# Side-chain replacements in an antibody Fv against methylmalonyl-CoA mutase

The target was methylmalonyl-CoA mutase, possibly a single domain of it: MSEDSTRNVRCLVAKVGLDGHDRGAHVITRAFRDAGFEVIYSGLHKAPDEIVQAAVQEDVDVLGISILSGAHNTLVPKIIEGLAEYDAAEDTLVIVGGIIPDEDRADLEAAGVDAIFGPGTPMADTISFIESNAPHRD

The starting Fv, numbered sequentially along each chain, was: VH: QVQLVQSGAEVKKPGASVKVSCKASGYNIRFNYMHWVRQAPGQGLEWMGYIYPLDGYTEYNQKFKDRVTMTRDTSTSTVYMELSSLRSEDTAVYYCARLGIRRRSLDYWGQGTLVTVSS VL: DVVMTQSPLSLPVTLGQPASISCRSSQSLLLFERINLLHWFQQRPGQSPRRLIYKASNRASGVPDRFSGSGSGTDFTLKISRVEAEDVGVYYCSQSRKLPYTFGGGTKVEIK

The two are predicted to dock like this:
């Protein structure tokens, strides 16, 4: 893969809701930067509309949402709906990381999540997914 | 090139089980749901369920939930569908089909496996 | 379950003439009020289904431009502008908005 292809991928790594843990998000951020992606980290305790504004303002290719609580069924659909309001949903690959119960996968995917990665997923698989599926830009 | 190659035709008696394989090539199978769809002779398409090969998560059509099992072996790039307690109405062509990530549609289909259930 | 209703069930067409197939869903297939999760497949005699149209109106790679899809929400149409002999087969609409995924009953296109 050419260096130009990997330098074109821009990721927002987001912690959403009242989660106070940012250690996993910083690990992800560092790994994505080491892979050659441009990475923006949202910080803690962001509301869905704040994450959407950041993704749209920064024109990201990938939105990585990190959730540890059970709020994913409320917050993730709100983020995806917000992306759609700015015509960004088709141009943004949406990844959810964290502990997602198996029964919630279909609902999140129907809401527009492109991949769900649990805590046991090797970082290399997440990076490979992004490299294979990130939207191409002109 | 994405290709899905299924195991060969099978003839089974009522009450038996069948396990159909679907070997994928040309992409990393871990990241795409694999669906199974069947078609009885002269009839339309019926969705049976899917598996996510990365973690083995499955969803089954309630019609088949007690009789269907889907599994995968990512080291051989293969998914499997097993249907138990076969009945004559289970005679059909069984297809594996890949769910495209961005398009959310079944973009590549296997060649189909005819399973015939007869006394 | 989302019920998918196709019409007509049988569609004899003269070579070179247009064909039009209707698909109606029992629930809206819009994701986020913008993305129709409705797809069209072609199954030629003796073959596996082949994707023609995804997300209501997007032609899949390798599909001739005589095929087009339109519609939104619950009402969708597949059009073939000029039917060719190779277009004989059964056409299915399908929804991926809600589990279980469901298909229309099929429309058999044949040359008269």

All structures and effects on binding below came from computation, not from experiments.

## Round 1: heavy-chain Y52V

Heavy-chain Y52V made predicted binding much weaker. In CDR-H2, Y52 had only grazed target R105 and F117, and the valine variant could not be placed reliably on the target. Such light contacts did not explain the loss, though the ring may have supported the loop's shape.

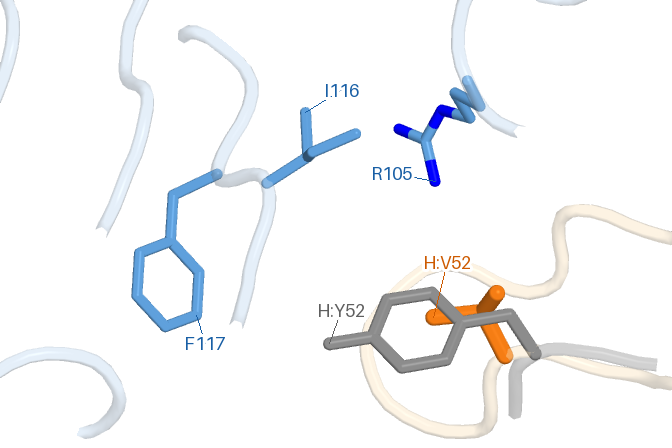
Heavy-chain Y52V near target R105, I116 and F117, with the old side chain gray, the new one orange and target residues blue. Throughout, dashed lines are the polar contacts of just the one model drawn; the discussion ignores those that don't recur across predictions.

## Round 2: heavy-chain Y50W

With heavy-chain Y50W, predicted affinity rose. The CDR-H2 tyrosine had hardly reached target A106, whereas tryptophan rested against it, suggesting that the larger ring filled spare room. Light-chain R34 also gained a hydrogen bond to the target's A84 backbone, while heavy-chain R104 lost its packing against target E109. This variant became the parent sequence.

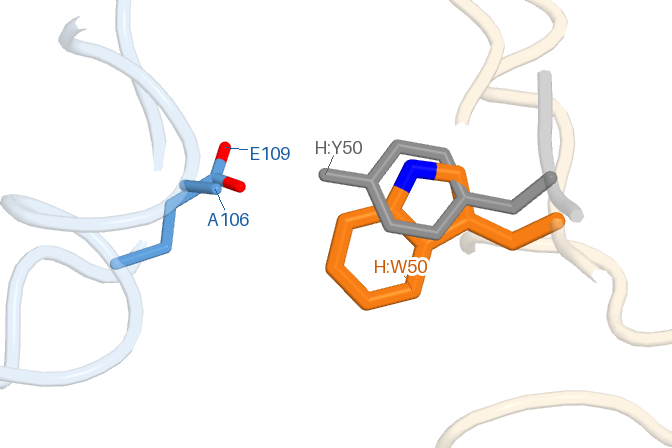
Heavy-chain Y50W with target A106 and E109.

## Round 3: heavy-chain R30E

Heavy-chain R30E was predicted to be harmful. R30, in CDR-H1, had formed a salt bridge with target D125. Glutamate put a negative charge beside that aspartate, probably turning attraction into repulsion. The parent sequence kept its arginine.

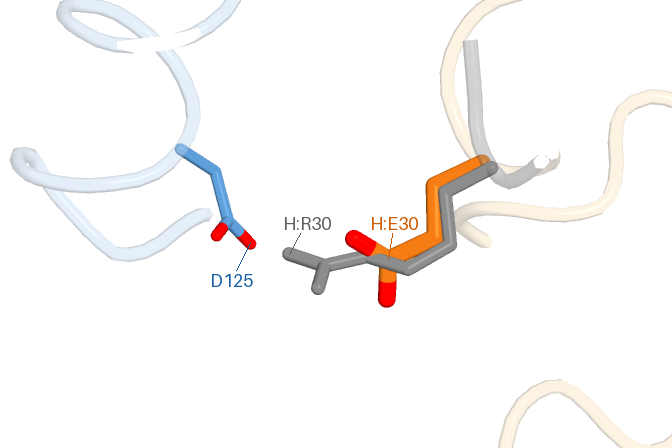
Heavy-chain R30E with target D125.

## Round 4: light-chain I35V

Light-chain I35V left predicted binding about the same. The CDR-L1 isoleucine had leaned on target E90, while the shorter valine only brushed target A110 and A111. Gains and losses elsewhere may have balanced out, and the replacement was not kept.

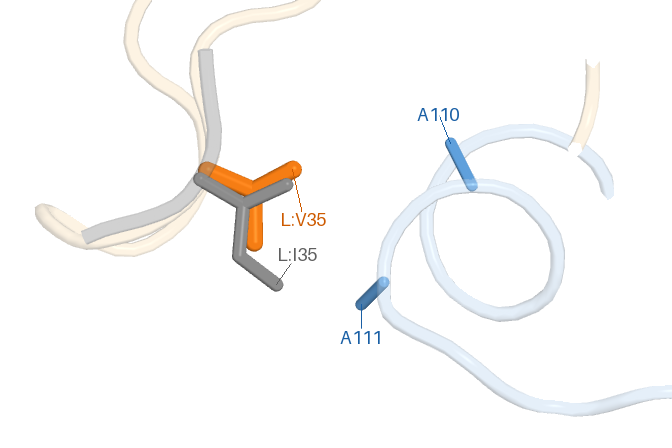
Light-chain I35V near target A110 and A111, with the old binder overlaid on the new pose.

## Round 5: heavy-chain R102G

The predicted effect of heavy-chain R102G was negative. From CDR-H3, the arginine had formed a salt bridge with target D114, lain against L93 and hydrogen-bonded to the E90 backbone. Glycine offered only a backbone hydrogen bond to D114, and the Fv moved on the target. Both reach and charge seemed useful, so R102 stayed.

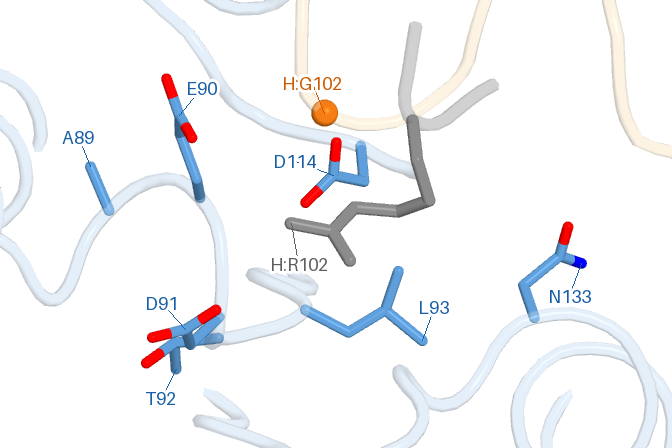
Heavy-chain R102G with target E90, L93, D114 and their neighbors.

## Round 6: light-chain L99K

Light-chain L99K was predicted to be harmless, though no improvement. The CDR-L3 leucine had just skimmed target A106, and lysine found no lasting partner. The Fv settled differently, trading some contacts for others, but this peripheral side chain apparently mattered little. The parent sequence was unchanged.

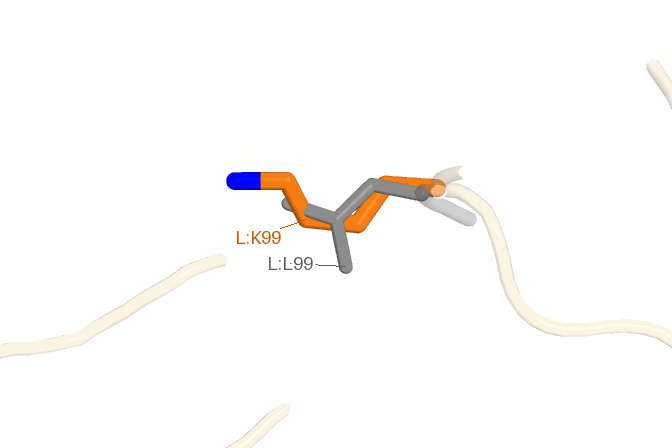
Light-chain L99K, with the old binder overlaid on the new pose and no target residue close enough to draw.

## Round 7: light-chain F32R

Predicted affinity fell sharply with light-chain F32R. In CDR-L1, the phenylalanine had covered target I80, E81, A84 and A111. Arginine reached target P77 and formed a salt bridge with E81, but left I80, A84 and A111. The ion pair was probably poor compensation for uncovering that nonpolar patch, and the variant was dropped.

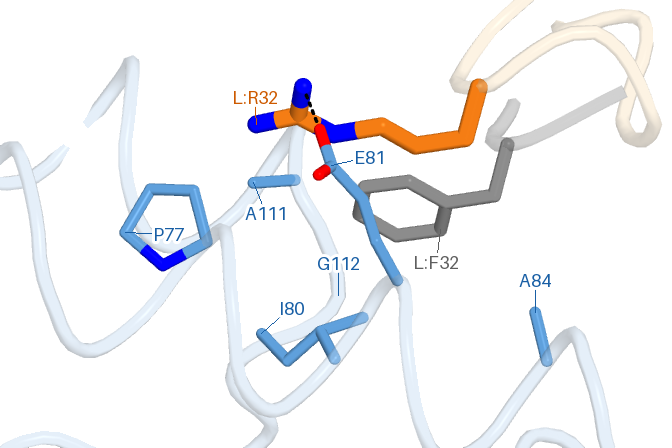
Light-chain F32R with target P77, I80, E81, A84 and A111.

## Round 8: light-chain F32W

Light-chain F32W made predicted binding much stronger. Tryptophan retained phenylalanine's contacts with target I80 and A84, exchanged E81 for A89 and hydrogen-bonded to the A111 backbone. An indole offers both a broad nonpolar face and an NH donor, which plausibly suited a hydrophobic patch edged by backbone carbonyls. W32 joined W50 in the parent sequence.

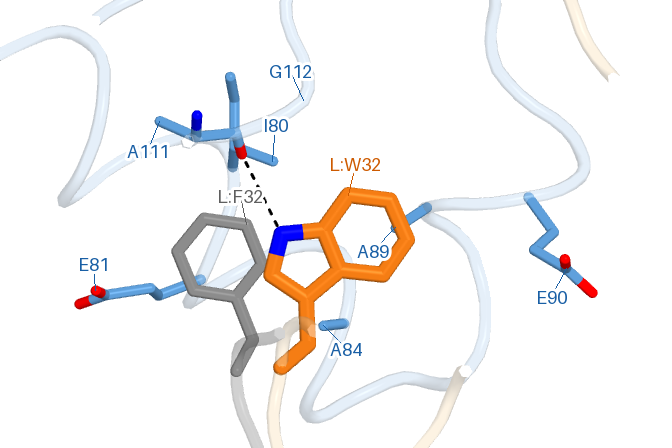
Light-chain F32W with target I80, E81, A84, A89 and A111.

## Round 9: light-chain K55Y

Light-chain K55Y was expected to hurt considerably. The CDR-L2 lysine's salt bridge with target E90 gave way to a tyrosine hydrogen bond with the target's A110 backbone. The Fv repositioned, and light-chain W32 came off target I80 and A84. Heavy-chain R103 picked up E90, apparently without making up the loss. K55 was retained.

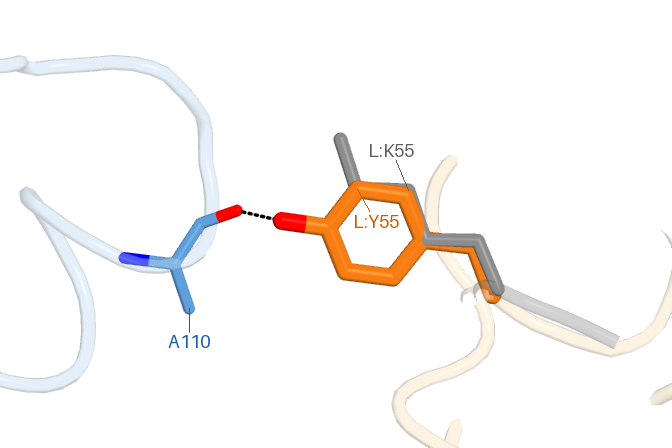
Light-chain K55Y near target A110, with the old binder overlaid on the new pose.

## Round 10: heavy-chain N28K

Heavy-chain N28K had a large negative predicted effect. The CDR-H1 asparagine had made only faint contact with target S128, and lysine hydrogen-bonded to it. However, the Fv was displaced: heavy-chain Y57 lost its hydrogen bond to the target's A106 backbone, and light-chain W32 left target I80 and A84. Those distant losses likely outweighed the local gain, so N28 stayed.

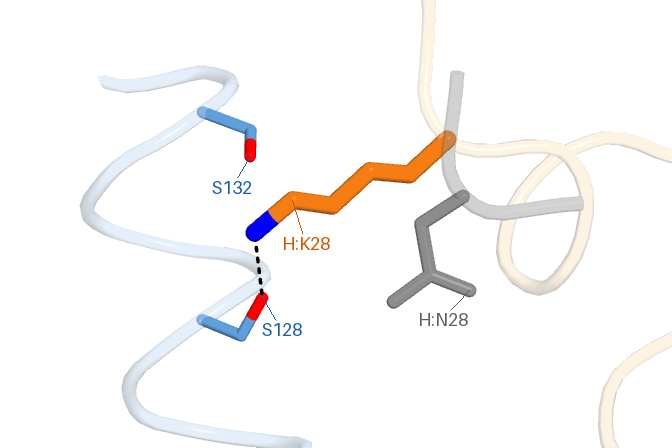
Heavy-chain N28K with target S128 and S132.

## Round 11: heavy-chain Y33V

Predicted binding was far weaker with heavy-chain Y33V. The CDR-H1 tyrosine had both lain against target E109 and hydrogen-bonded to it. Valine, short and without a hydroxyl, kept no consistent target contact. Heavy-chain Y57 and R104 also lost hydrogen bonds to the target backbone, hinting that Y33 helped position them. It was kept.

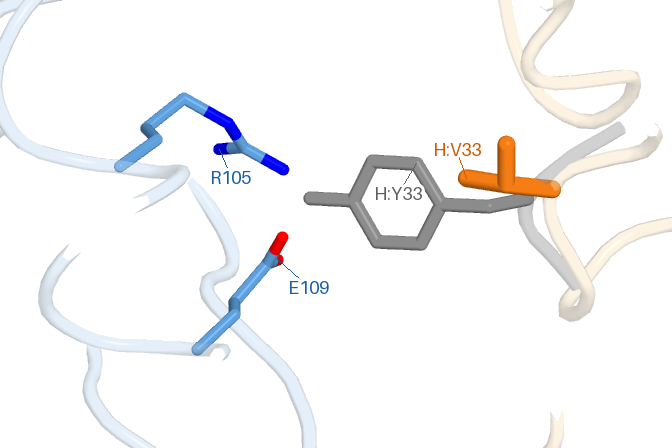
Heavy-chain Y33V with target R105 and E109.

## Round 12: heavy-chain R104H

Heavy-chain R104H lowered predicted affinity. This CDR-H3 arginine had formed salt bridges with target E109 and D114 and hydrogen bonds to the E109 and G112 backbone. Histidine merely rested against target E109 and A110, and the Fv adopted a different position. Shorter and mostly neutral, it presumably could not sustain the polar network. The parent sequence stood.

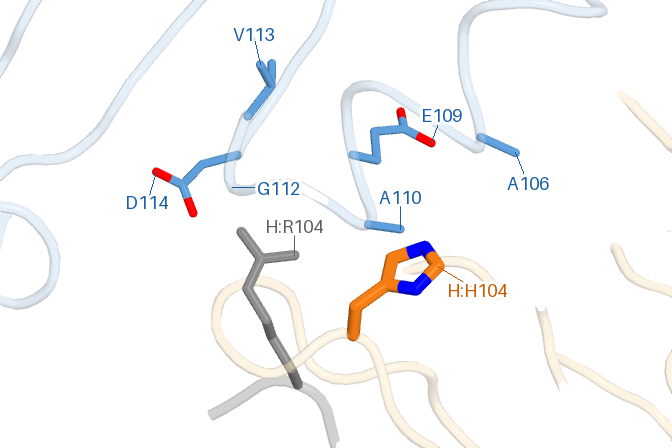
Heavy-chain R104H with target E109, A110, G112 and D114.

## Round 13: light-chain L31K

Light-chain L31K was predicted to be very harmful. Lysine preserved the CDR-L1 leucine's contact with target A111 and added a hydrogen bond to the A110 backbone, so the contacts did not explain the result. Partly burying a charge beside alanines may have been costly. The leucine remained.

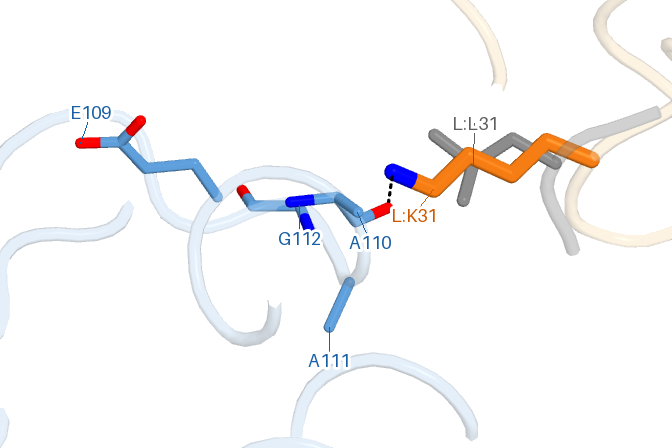
Light-chain L31K with target E109, A110, A111 and G112.

## Round 14: heavy-chain F31L

Heavy-chain F31L was predicted to be helpful. In CDR-H1, leucine touched target D125, S128 and F129, just as phenylalanine had. New contacts appeared between heavy-chain I101 and target N133, and between light-chain W32 and target G112. The smaller side chain may have let the surfaces settle closer. It entered the parent sequence.

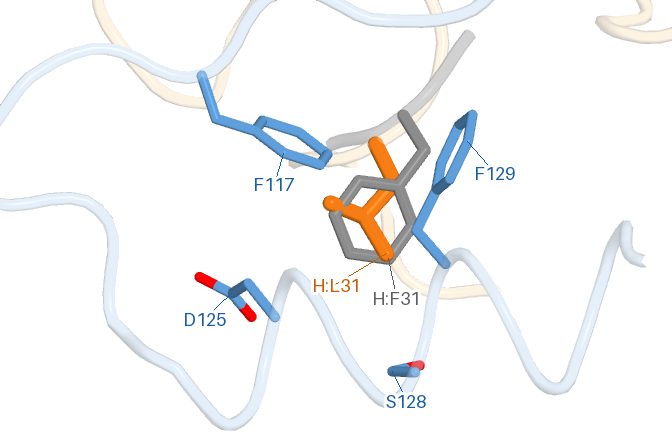
Heavy-chain F31L with target F117, D125, S128 and F129.

## Round 15: heavy-chain Y33L

Heavy-chain Y33L weakened predicted binding. Leucine scarcely reached target E109 and could not reproduce tyrosine's hydrogen bond. Together with the valine result, this suggested that the site needed tyrosine's reach and hydroxyl, beyond simple hydrophobicity. Y33 stayed.

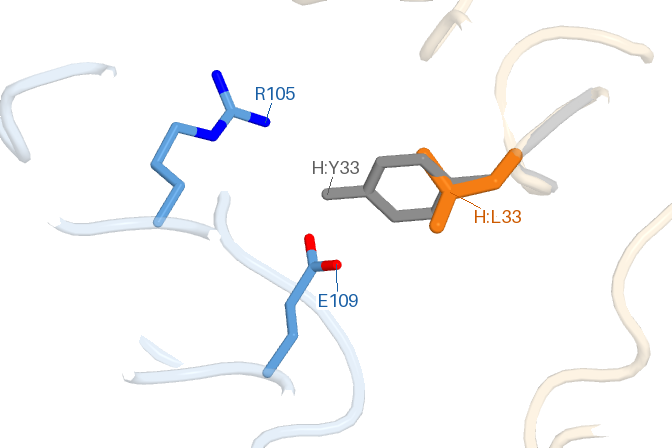
Heavy-chain Y33L with target R105 and E109.

## Round 16: heavy-chain Y57H

With heavy-chain Y57H, predicted affinity dropped steeply. Histidine maintained the CDR-H2 tyrosine's contacts with target D102 and R105 but lost its hydrogen bond to the A106 backbone, probably because it was too short. It was not carried forward.

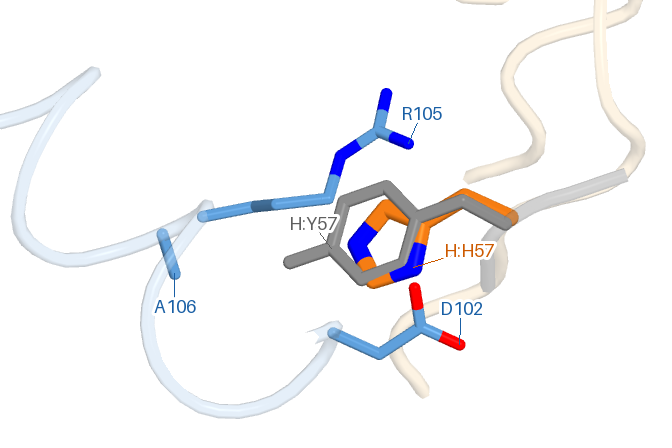
Heavy-chain Y57H with target D102, R105 and A106.

## Round 17: heavy-chain Y57V

Heavy-chain Y57V was expected to hurt. Valine likewise kept target D102 and R105 while losing the A106 hydrogen bond, so that bond looked important. Heavy-chain W50 gained contact with target R105, which perhaps softened the loss relative to histidine. The parent sequence kept Y57.

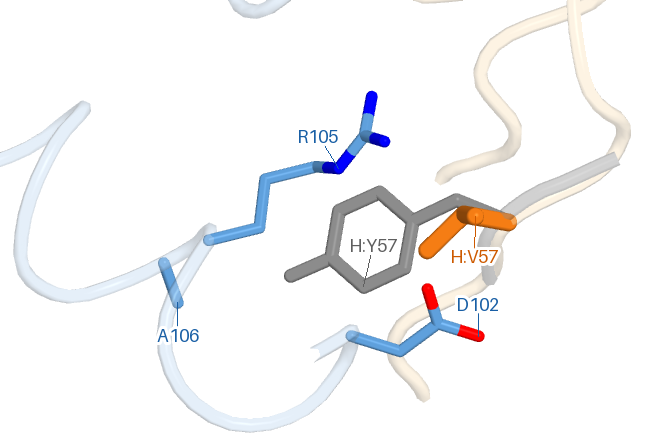
Heavy-chain Y57V with target D102, R105 and A106.

## The resulting design

The best design combined heavy-chain Y50W and F31L with light-chain F32W. Its interface was modelled with confidence, and its predicted binding was much stronger than at the start.

Its sequence was: VH: QVQLVQSGAEVKKPGASVKVSCKASGYNIRLNYMHWVRQAPGQGLEWMGWIYPLDGYTEYNQKFKDRVTMTRDTSTSTVYMELSSLRSEDTAVYYCARLGIRRRSLDYWGQGTLVTVSS VL: DVVMTQSPLSLPVTLGQPASISCRSSQSLLLWERINLLHWFQQRPGQSPRRLIYKASNRASGVPDRFSGSGSGTDFTLKISRVEAEDVGVYYCSQSRKLPYTFGGGTKVEIK

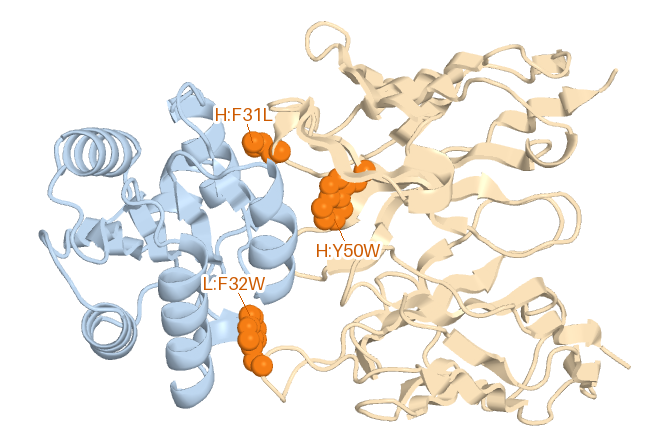
The final complex, with the target pale blue, the binder pale orange and side chains that differ from the start as orange spheres.

## What this target wants from a binder

The predictions favored positive side chains facing the target's acidic residues: heavy-chain R30 at D125, heavy-chain R102 and R104 at D114, and light-chain K55 at E90. They also favored tyrosines at heavy-chain 33 and 57, able to hydrogen-bond to target E109 and the A106 backbone.

Nonpolar positions needed individual sizing. Tryptophan was preferred at light-chain 32, over target I80, A84 and A89, and at heavy-chain 50, although its A106 contact was not evident in the final model. Leucine suited heavy-chain 31, against target F129, and light-chain 31, against target A111. Light-chain 35 and 99 tolerated the replacements tried.

The predictions argued against positive charges at light-chain 31 and 32 or heavy-chain 28, an acid beside target D125, and smaller side chains in place of heavy-chain Y33, Y52 or Y57. A new hydrogen bond or salt bridge was no guarantee of stronger predicted binding, especially when existing packing was lost.